A protein surface that mixes exposed leucines and isoleucines with many charged side chains poses an awkward problem: a binder has to cover the greasy parts while leaving each nearby charge a partner or access to water. The target here, ribosome-binding factor A from Gemmatimonadota, offers such a surface to a helical minibinder of 93 residues. All the structures and changes in binding described below are predictions, with none measured experimentally.

Target sequence: MRRATRGPSRRPEQVAETIRQIVADALLRDDVRDPRVASGVTVTAVHVSGDLSHARVLVSIPGDDEQRERTIEGLGSAASFLRSRAAKVLTTRIVPMLHFERDTSPERAARIDELLSQIREETQD

Starting binder: QSYIMKQLEKMIRELKKIQRQLMEILKRKKGSSKSLEKMVDRLKKQIEKVYAKEEKADDDEDYEELYEFVDKLLDDKEKELEKFLKELRKKKQ

Computed backbone of the complex, before any changes:
């Protein structure tokens, strides 16, 4: 007899990790066939609301701003397909609605590093 | 392993990196830029507020709020640095 001694106190985080894996796997396998979705999209974070009704899926998208906007639209169209995959794995009574957002954190970090470098150059002497 | 916690750690490290580099630039200017001094002072206070929020954070909503606070703070710092750089270059013209 196995004993599960852990309560549901971290349920949103466990659901978020499951969603992250399902979405990342679908992107890796090219199972999202919408032509607006660029290749090389990666999932950087998933945030699930406390009531488990919504999941924000943050993605890093290569390319220019137009390709990035199109990719968000394409992922939005694929949301119900990806949610259905999550529903097959999740044991929760509620499966979150998926909302895709562009993660600009790596771009911002690179921009900040560049700005600091340029400020150092402008203040030398 | 929580993605929020990992992302938050990276973002806090980024804030501290900005602080260190601005402090180094300020030391080399020998007090010649009041704008830079104000930026460094404000960033110090903002980082203290981040740590105070982190110490009080207990549940998922607290960590989501902290994530959004730090994310917004980094956006604001990017804009402040852009503005400061433009002012430096305009002075040379």
């Amino acid at each position: 007899m196995r004993r599960a001694t852990r309560g549901p106190s971290r349920r949103p985080e466990q659901v978020a990790e499951t969603i992250r894996q399902i979405v990342a796997d679908a992107l890796l396998r090219d199972d999202v066939r919408d032509p607006r979705v660029a290749s090389g999209v990666t999932v950087t974070a998933v945030h699930v609301s406390g009531d488990l009704s919504h999941a924000r899926v943050l993605v890093s998208i290569p390319g220019d701003d137009e390709q990035r906007e199109r990719t968000i639209e394409g992922l939005g169209s694929a949301a119900s397909f990806l949610r259905s995959r999550a529903a097959k794995v999740l044991t929760t009574r509620i499966v979150p609605m998926l909302h895709f957002e562009r993660d600009t954190s790596p771009e911002r970090a690179a921009r900040i590093d560049e700005l600091l470098s340029q400020i150092r150059e402008e203040t030398q002497d | 392993q929580s993605y929020i916690m990992k992302q938050l750690e990276k973002m806090i490290r980024e804030l501290k990196k900005i602080q260190r580099q601005l402090m180094e630039i300020l030391k080399r200017k020998k007090g010649s830029s009041k704008s830079l001094e104000k930026m460094v002072d404000r960033l110090k206070k903002q980082i203290e507020k981040v740590y105070a929020k982190e110490e009080k954070a207990d549940d998922d909503e607290d960590y989501e709020e902290l994530y959004e606070f730090v994310d917004k703070l980094l956006d604001d710092k990017e804009k402040e640095l852009e503005k400061f750089l433009k002012e430096l270059r305009k002075k040379k013209q």

Each mutant is built on the best design so far, the incumbent, and compared with it.

Y3R/K17S leaves predicted binding about where it was. The binder's Tyr3 only grazes target Ala45, whereas Arg3 forms a salt bridge with target Glu17 but also lies against the like-charged Arg20. Ser17 gives up the binder's salt bridge to target Asp113. The gains and losses may cancel, and the starting design stays.

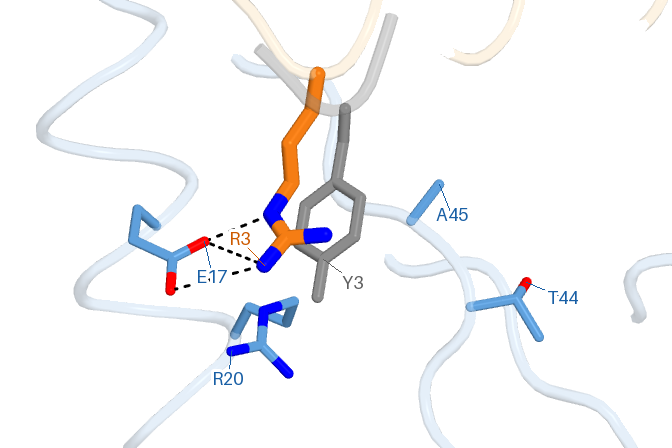
Y3R beside target Glu17, Arg20 and Ala45, with the old side chain gray, the new one orange and target residues blue. Here and below, any dashes link polar atoms that lie close in one sampled model; the text counts only contacts that most of the models share.

S2W/I25E is neither favored nor disfavored by the calculation. The new tryptophan, in a binder loop, only brushes target Glu13. Binder Ile25 rests against target Arg120 and Thr123, and Glu25 keeps both partners, through a salt bridge and a hydrogen bond respectively. Those polar bonds may do no more than repay the cost of taking a carboxylate partly out of water.

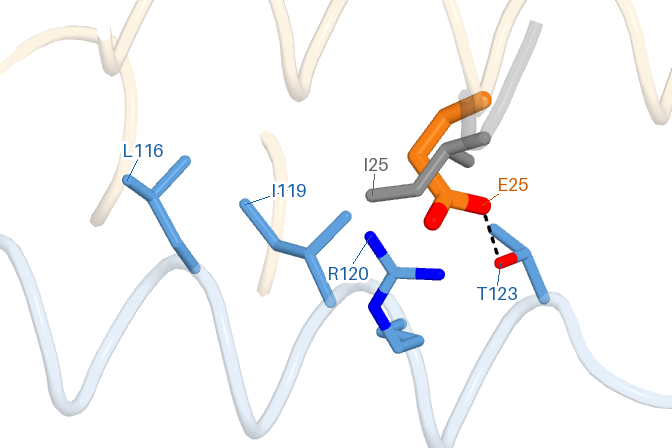
I25E among target Leu116, Ile119, Arg120 and Thr123.

K17A/R89Y is expected to bind about as well as the incumbent. Ala17 loses the salt bridge to target Asp113. Tyr89 preserves the arginine's hydrogen bond to target Gln118 and its packing against Glu122, but not the charge pairing. This suggests that neither salt bridge is essential, as is common for ion pairs near solvent.

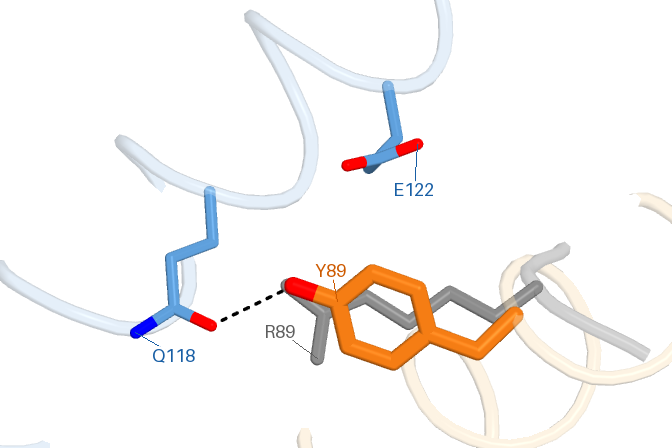
R89Y with target Gln118 and Glu122.

Y67F/L85I makes no appreciable difference to the prediction. Phe67 lightly touches target His47, where the tyrosine had no lasting contact. Ile85 retains the leucine's packing against target Gln118 and Ile119 and adds Glu122. Both substitutions are conservative, which may be why so little follows.

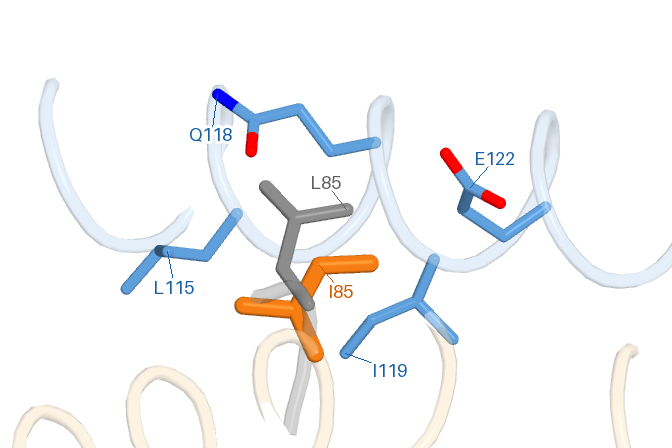
L85I near target Leu115, Gln118, Ile119 and Glu122.

For E64S/L88V, the calculation shows no preference. Neither glutamate nor serine at binder position 64 holds a steady contact here. Val88 still meets target Glu122 and Thr123 but no longer reaches Ile119. Binder Ile25 picks up that residue, possibly compensating.

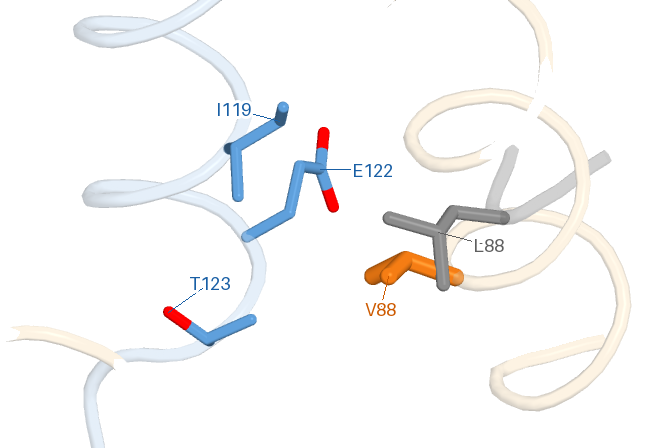
L88V facing target Ile119, Glu122 and Thr123.

E14L/K92R is a comparable predicted binder to the incumbent. Leu14 extends the glutamate's contact with target Ala109 to Ile112, and Arg92 keeps the salt bridge to target Glu122 while also lying against it. The contacts do not explain why this extra packing brings no benefit.

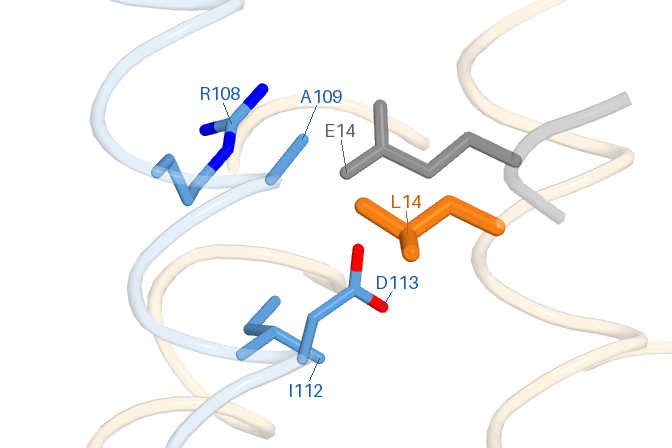
E14L alongside target Arg108, Ala109, Ile112 and Asp113.

With E78L/R89S, modelled binding is essentially unchanged. Binder Glu78 lies against target Arg111 and Ile112, and leucine covers both and reaches Arg108. That is reasonable chemistry, since arginine has a hydrocarbon stem beneath its charge. Ser89, however, loses the bonds to target Gln118 and Glu122, so one substitution could be masking the other.

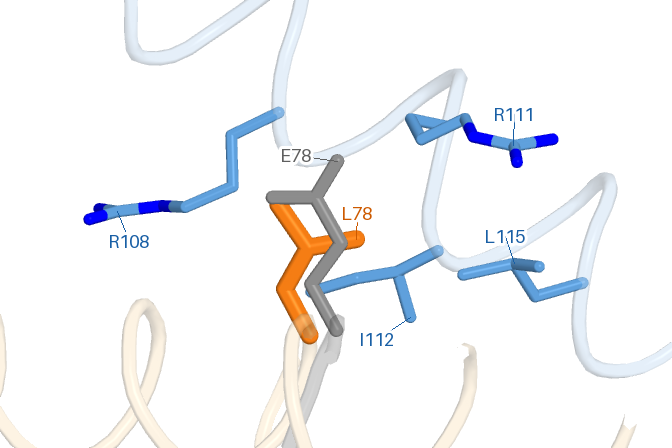
E78L amid target Arg108, Arg111, Ile112 and Leu115.

I4Y/E78L also comes out level in the calculation. Tyr4 loses the isoleucine's faint contact with target His47, Leu78 has the same neighbors as the glutamate, and binder Arg89 drops its hydrogen bond to target Gln118. Leu78 has now shown no advantage in two different pairings, and the starting design is still the incumbent.

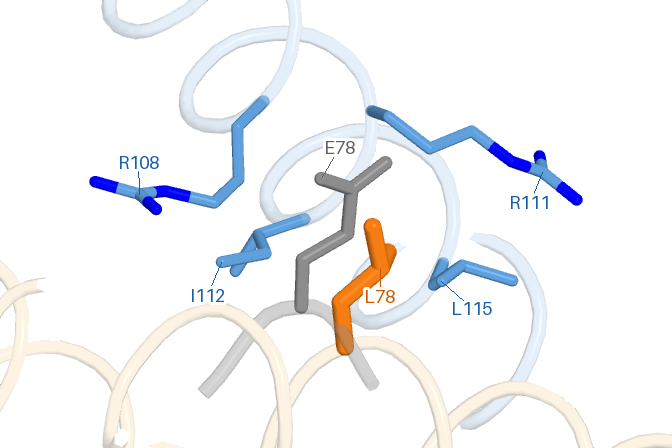
E78L and target Arg108, Arg111, Ile112 and Leu115.

D60Y/E78L is a far better predicted binder. Binder Asp60 has no stable partner on the target, but Tyr60 packs against target Pro12 and Glu13 and hydrogen-bonds to the backbone of Val48. Tyrosine suits such a spot, with a ring that can lie against proline and a hydroxyl that can reach a strand's backbone. Nearby, binder Glu64 now packs against target His47 and hydrogen-bonds to it.

Leu78 again sits on target Arg111 and Ile112, while binder Ile25 gains target Ile119 and binder Arg89 loses its bond to Gln118. Given the earlier neutral results with E78L, the likeliest source of the gain is Tyr60 anchoring a second patch, although it is never tested alone. Both substitutions are carried forward.

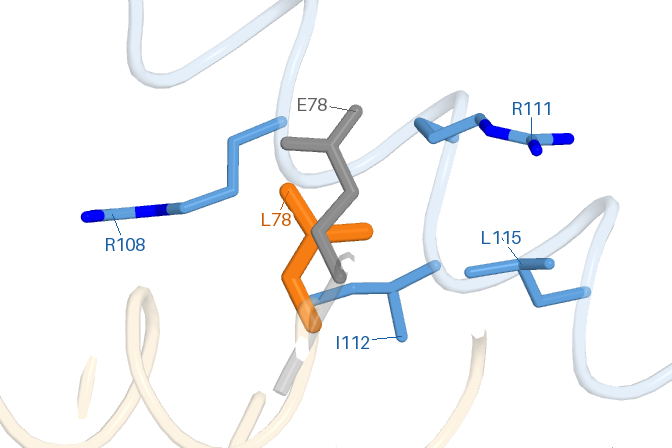
E78L shown against target Arg108, Arg111, Ile112 and Leu115.

Y3Q/Q21K is expected to be a stronger binder than this new incumbent. Binder Tyr3, which now leans on target Arg20, gives way to a glutamine that hydrogen-bonds to the backbone of target Val46, and binder Gln7 gains a hydrogen bond to target His47. Lys21 packs against target Leu116 as the glutamine did, while binder Glu24 loses a salt bridge to target Arg120. Better hydrogen bonding along the target's strand is a plausible cause, and Arg3 made no such backbone bond earlier. Both substitutions join the incumbent.

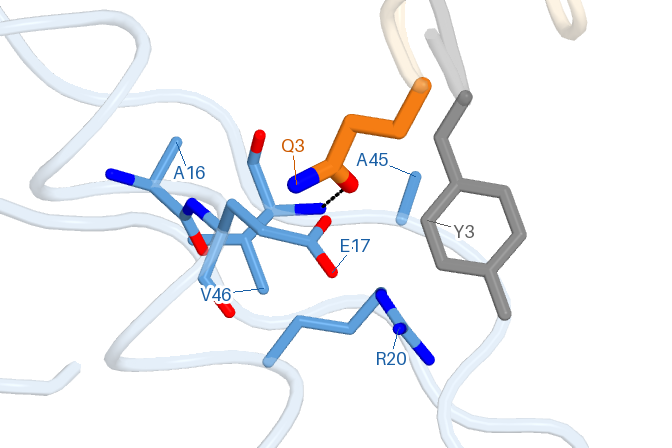
Y3Q near target Glu17, Arg20, Ala45 and Val46.

K38R/E68D is disfavored by the calculation and is dropped. Binder position 38 has no steady target contact with either side chain, and Asp68 keeps the glutamate's salt bridge to target Arg56. Elsewhere, binder Ser2 loses its hydrogen bond to target Glu13, while binder Ile4 and Tyr60 gain some packing. The shorter acid might constrain how the helix sits, but the contacts give no clear explanation.

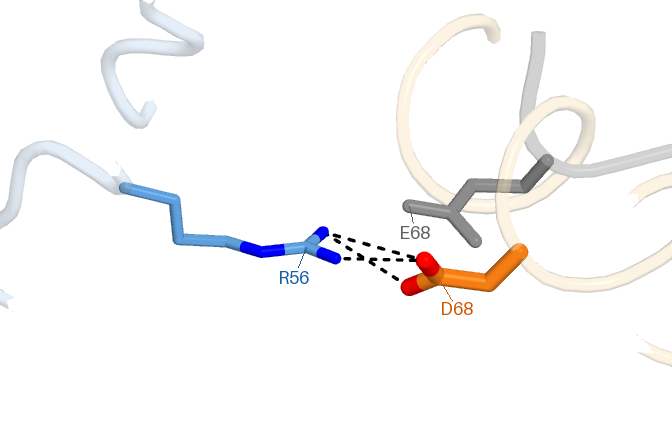
E68D opposite target Arg56.

Y67H/D71N is a poorer predicted binder, so the incumbent stands. Binder Tyr67 by now packs against target His47, and His67 does too. Asn71 keeps the backbone hydrogen bond with target Arg108 but replaces the aspartate's salt bridge with a neutral hydrogen bond. Either the smaller, more polar ring or the lost charge could be responsible.

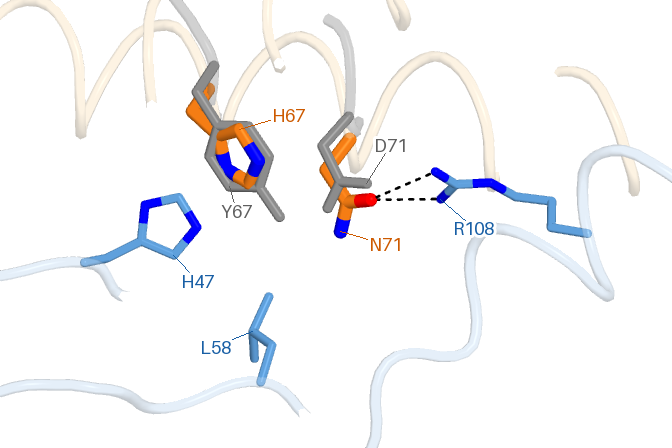
D71N and Y67H with target His47, Leu58 and Arg108.

K21Q/L88I is predicted to bind much like the incumbent. Restoring binder Gln21 keeps the contact with target Leu116 and adds a hydrogen bond to Arg120, while Ile88 holds target Ile119 and Glu122 but loses Thr123. That Lys21 can be reverted here without evident cost points toward Gln3 as the useful half of Y3Q/Q21K.

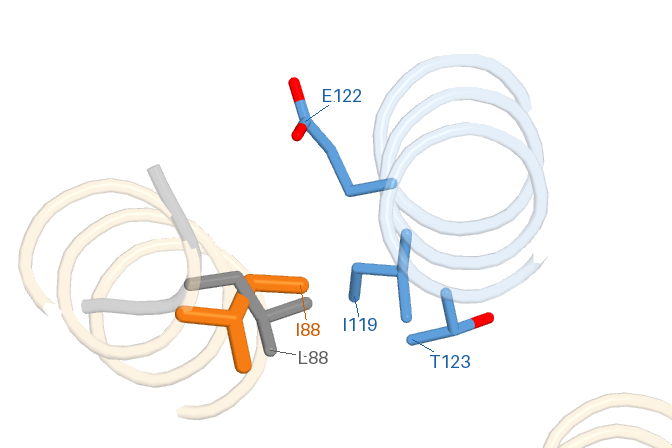
L88I beside target Ile119, Glu122 and Thr123.

The calculation rates D71N/K72A about equal to the incumbent. Asn71 again trades the salt bridge to target Arg108 for a hydrogen bond. Binder position 72 has no lasting contact before or after, and binder Lys29 slips off target Thr123. Since D71N is tolerated here, the earlier setback more probably comes from His67, or from that particular combination.

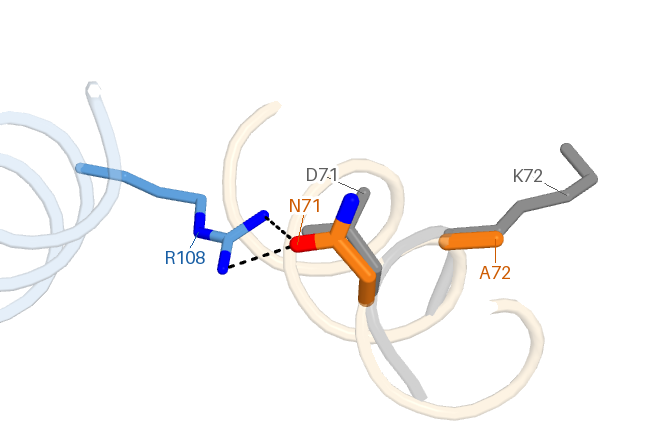
D71N and K72A with target Arg108.

D58E/L88E brings no real shift in expected binding. Glu58, in a binder loop, just grazes target Ser9. Glu88 keeps target Thr123 but loses the leucine's packing against Ile119 and Glu122, while binder Tyr60 adds packing against target Val48. Tolerance of valine, isoleucine and now glutamate suggests that position 88 is a forgiving edge of the interface.

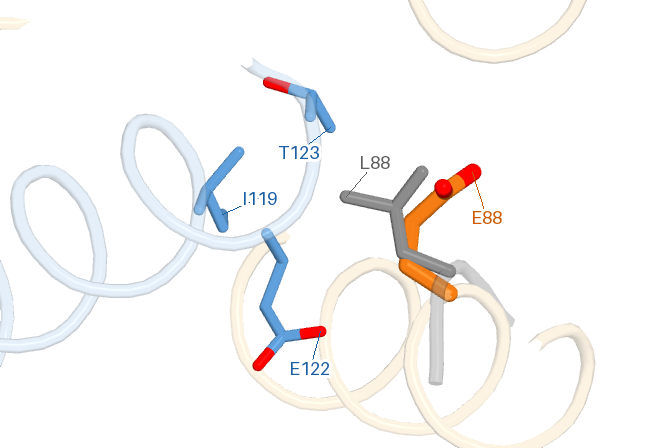
L88E near target Ile119, Glu122 and Thr123.

E14Y/L74H is neither a better nor a poorer predicted binder. Where Glu14 touches only target Ala109, Tyr14 spreads over Ala109, Ile112 and Asp113, hydrogen-bonding to Asp113 and the backbone of Ala109. His74 rests on target Arg108 as the leucine did. A more polar residue at 74 might offset a gain at 14, but this pair cannot separate the two.

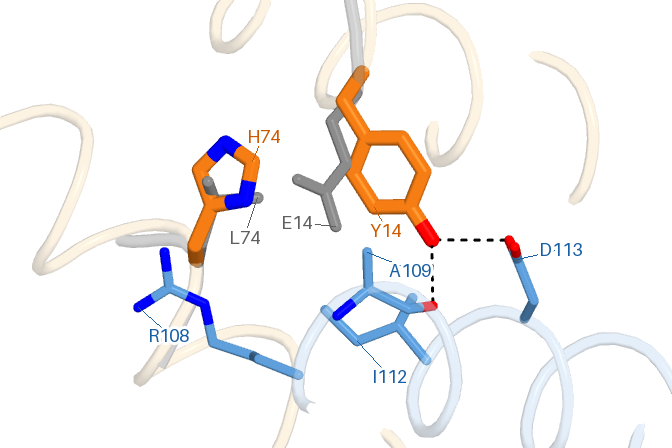
E14Y and L74H among target Arg108, Ala109, Ile112 and Asp113.

E55L/L78M matches the incumbent in computed binding and is not adopted. Binder position 55 makes no steady target contact either way. Met78 covers target Arg111 and Ile112 as leucine does and also reaches Arg108, consistent with a position that accepts several fairly long side chains.

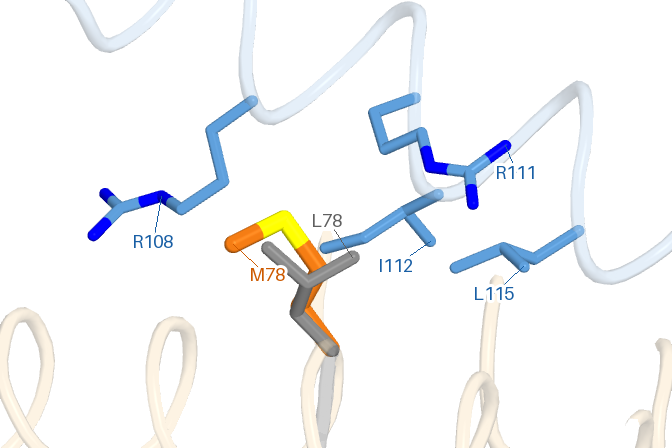
L78M against target Arg108, Arg111, Ile112 and Leu115.

The best design overall is therefore Y3Q/Q21K/D60Y/E78L, a far better predicted binder than the start, with a confidently modelled interface.

Final binder: QSQIMKQLEKMIRELKKIQRKLMEILKRKKGSSKSLEKMVDRLKKQIEKVYAKEEKADDYEDYEELYEFVDKLLDDKLKELEKFLKELRKKKQ

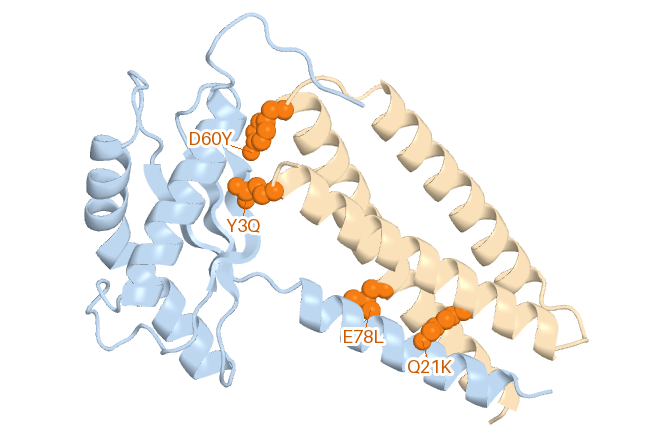
The whole final complex, with the target pale blue, the binder pale orange and side chains that differ from the start as orange spheres.

The predictions favor a binder that engages two patches. On the target's C-terminal helix, binder Ile18, Leu22, Leu81, Phe84 and Leu85 cover the hydrophobic stripe of Ile112, Leu115, Leu116 and Ile119. Around them, binder acids at 71, 75 and 82 meet target Arg108 and Arg111, and binder bases at 17, 89 and 92 meet target Asp113 and Glu122. That hydrophobic core is largely unvaried, so its importance is inferred from the structure. Its rim tolerates many substitutions, but adding contacts there brings no evident gain.

The predicted improvements come with new contacts at the second patch, around target Pro12, Glu13 and the strand from Val46 to Val48. Here the favored binder has tyrosine at 60 and glutamine at 3 to reach the target's backbone, with Gln7, Glu64 and Tyr67 around target His47 and Glu68 paired with target Arg56. Histidine at 67 and the shorter aspartate at 68 are best avoided, bearing in mind that each is disfavored only as part of a pair.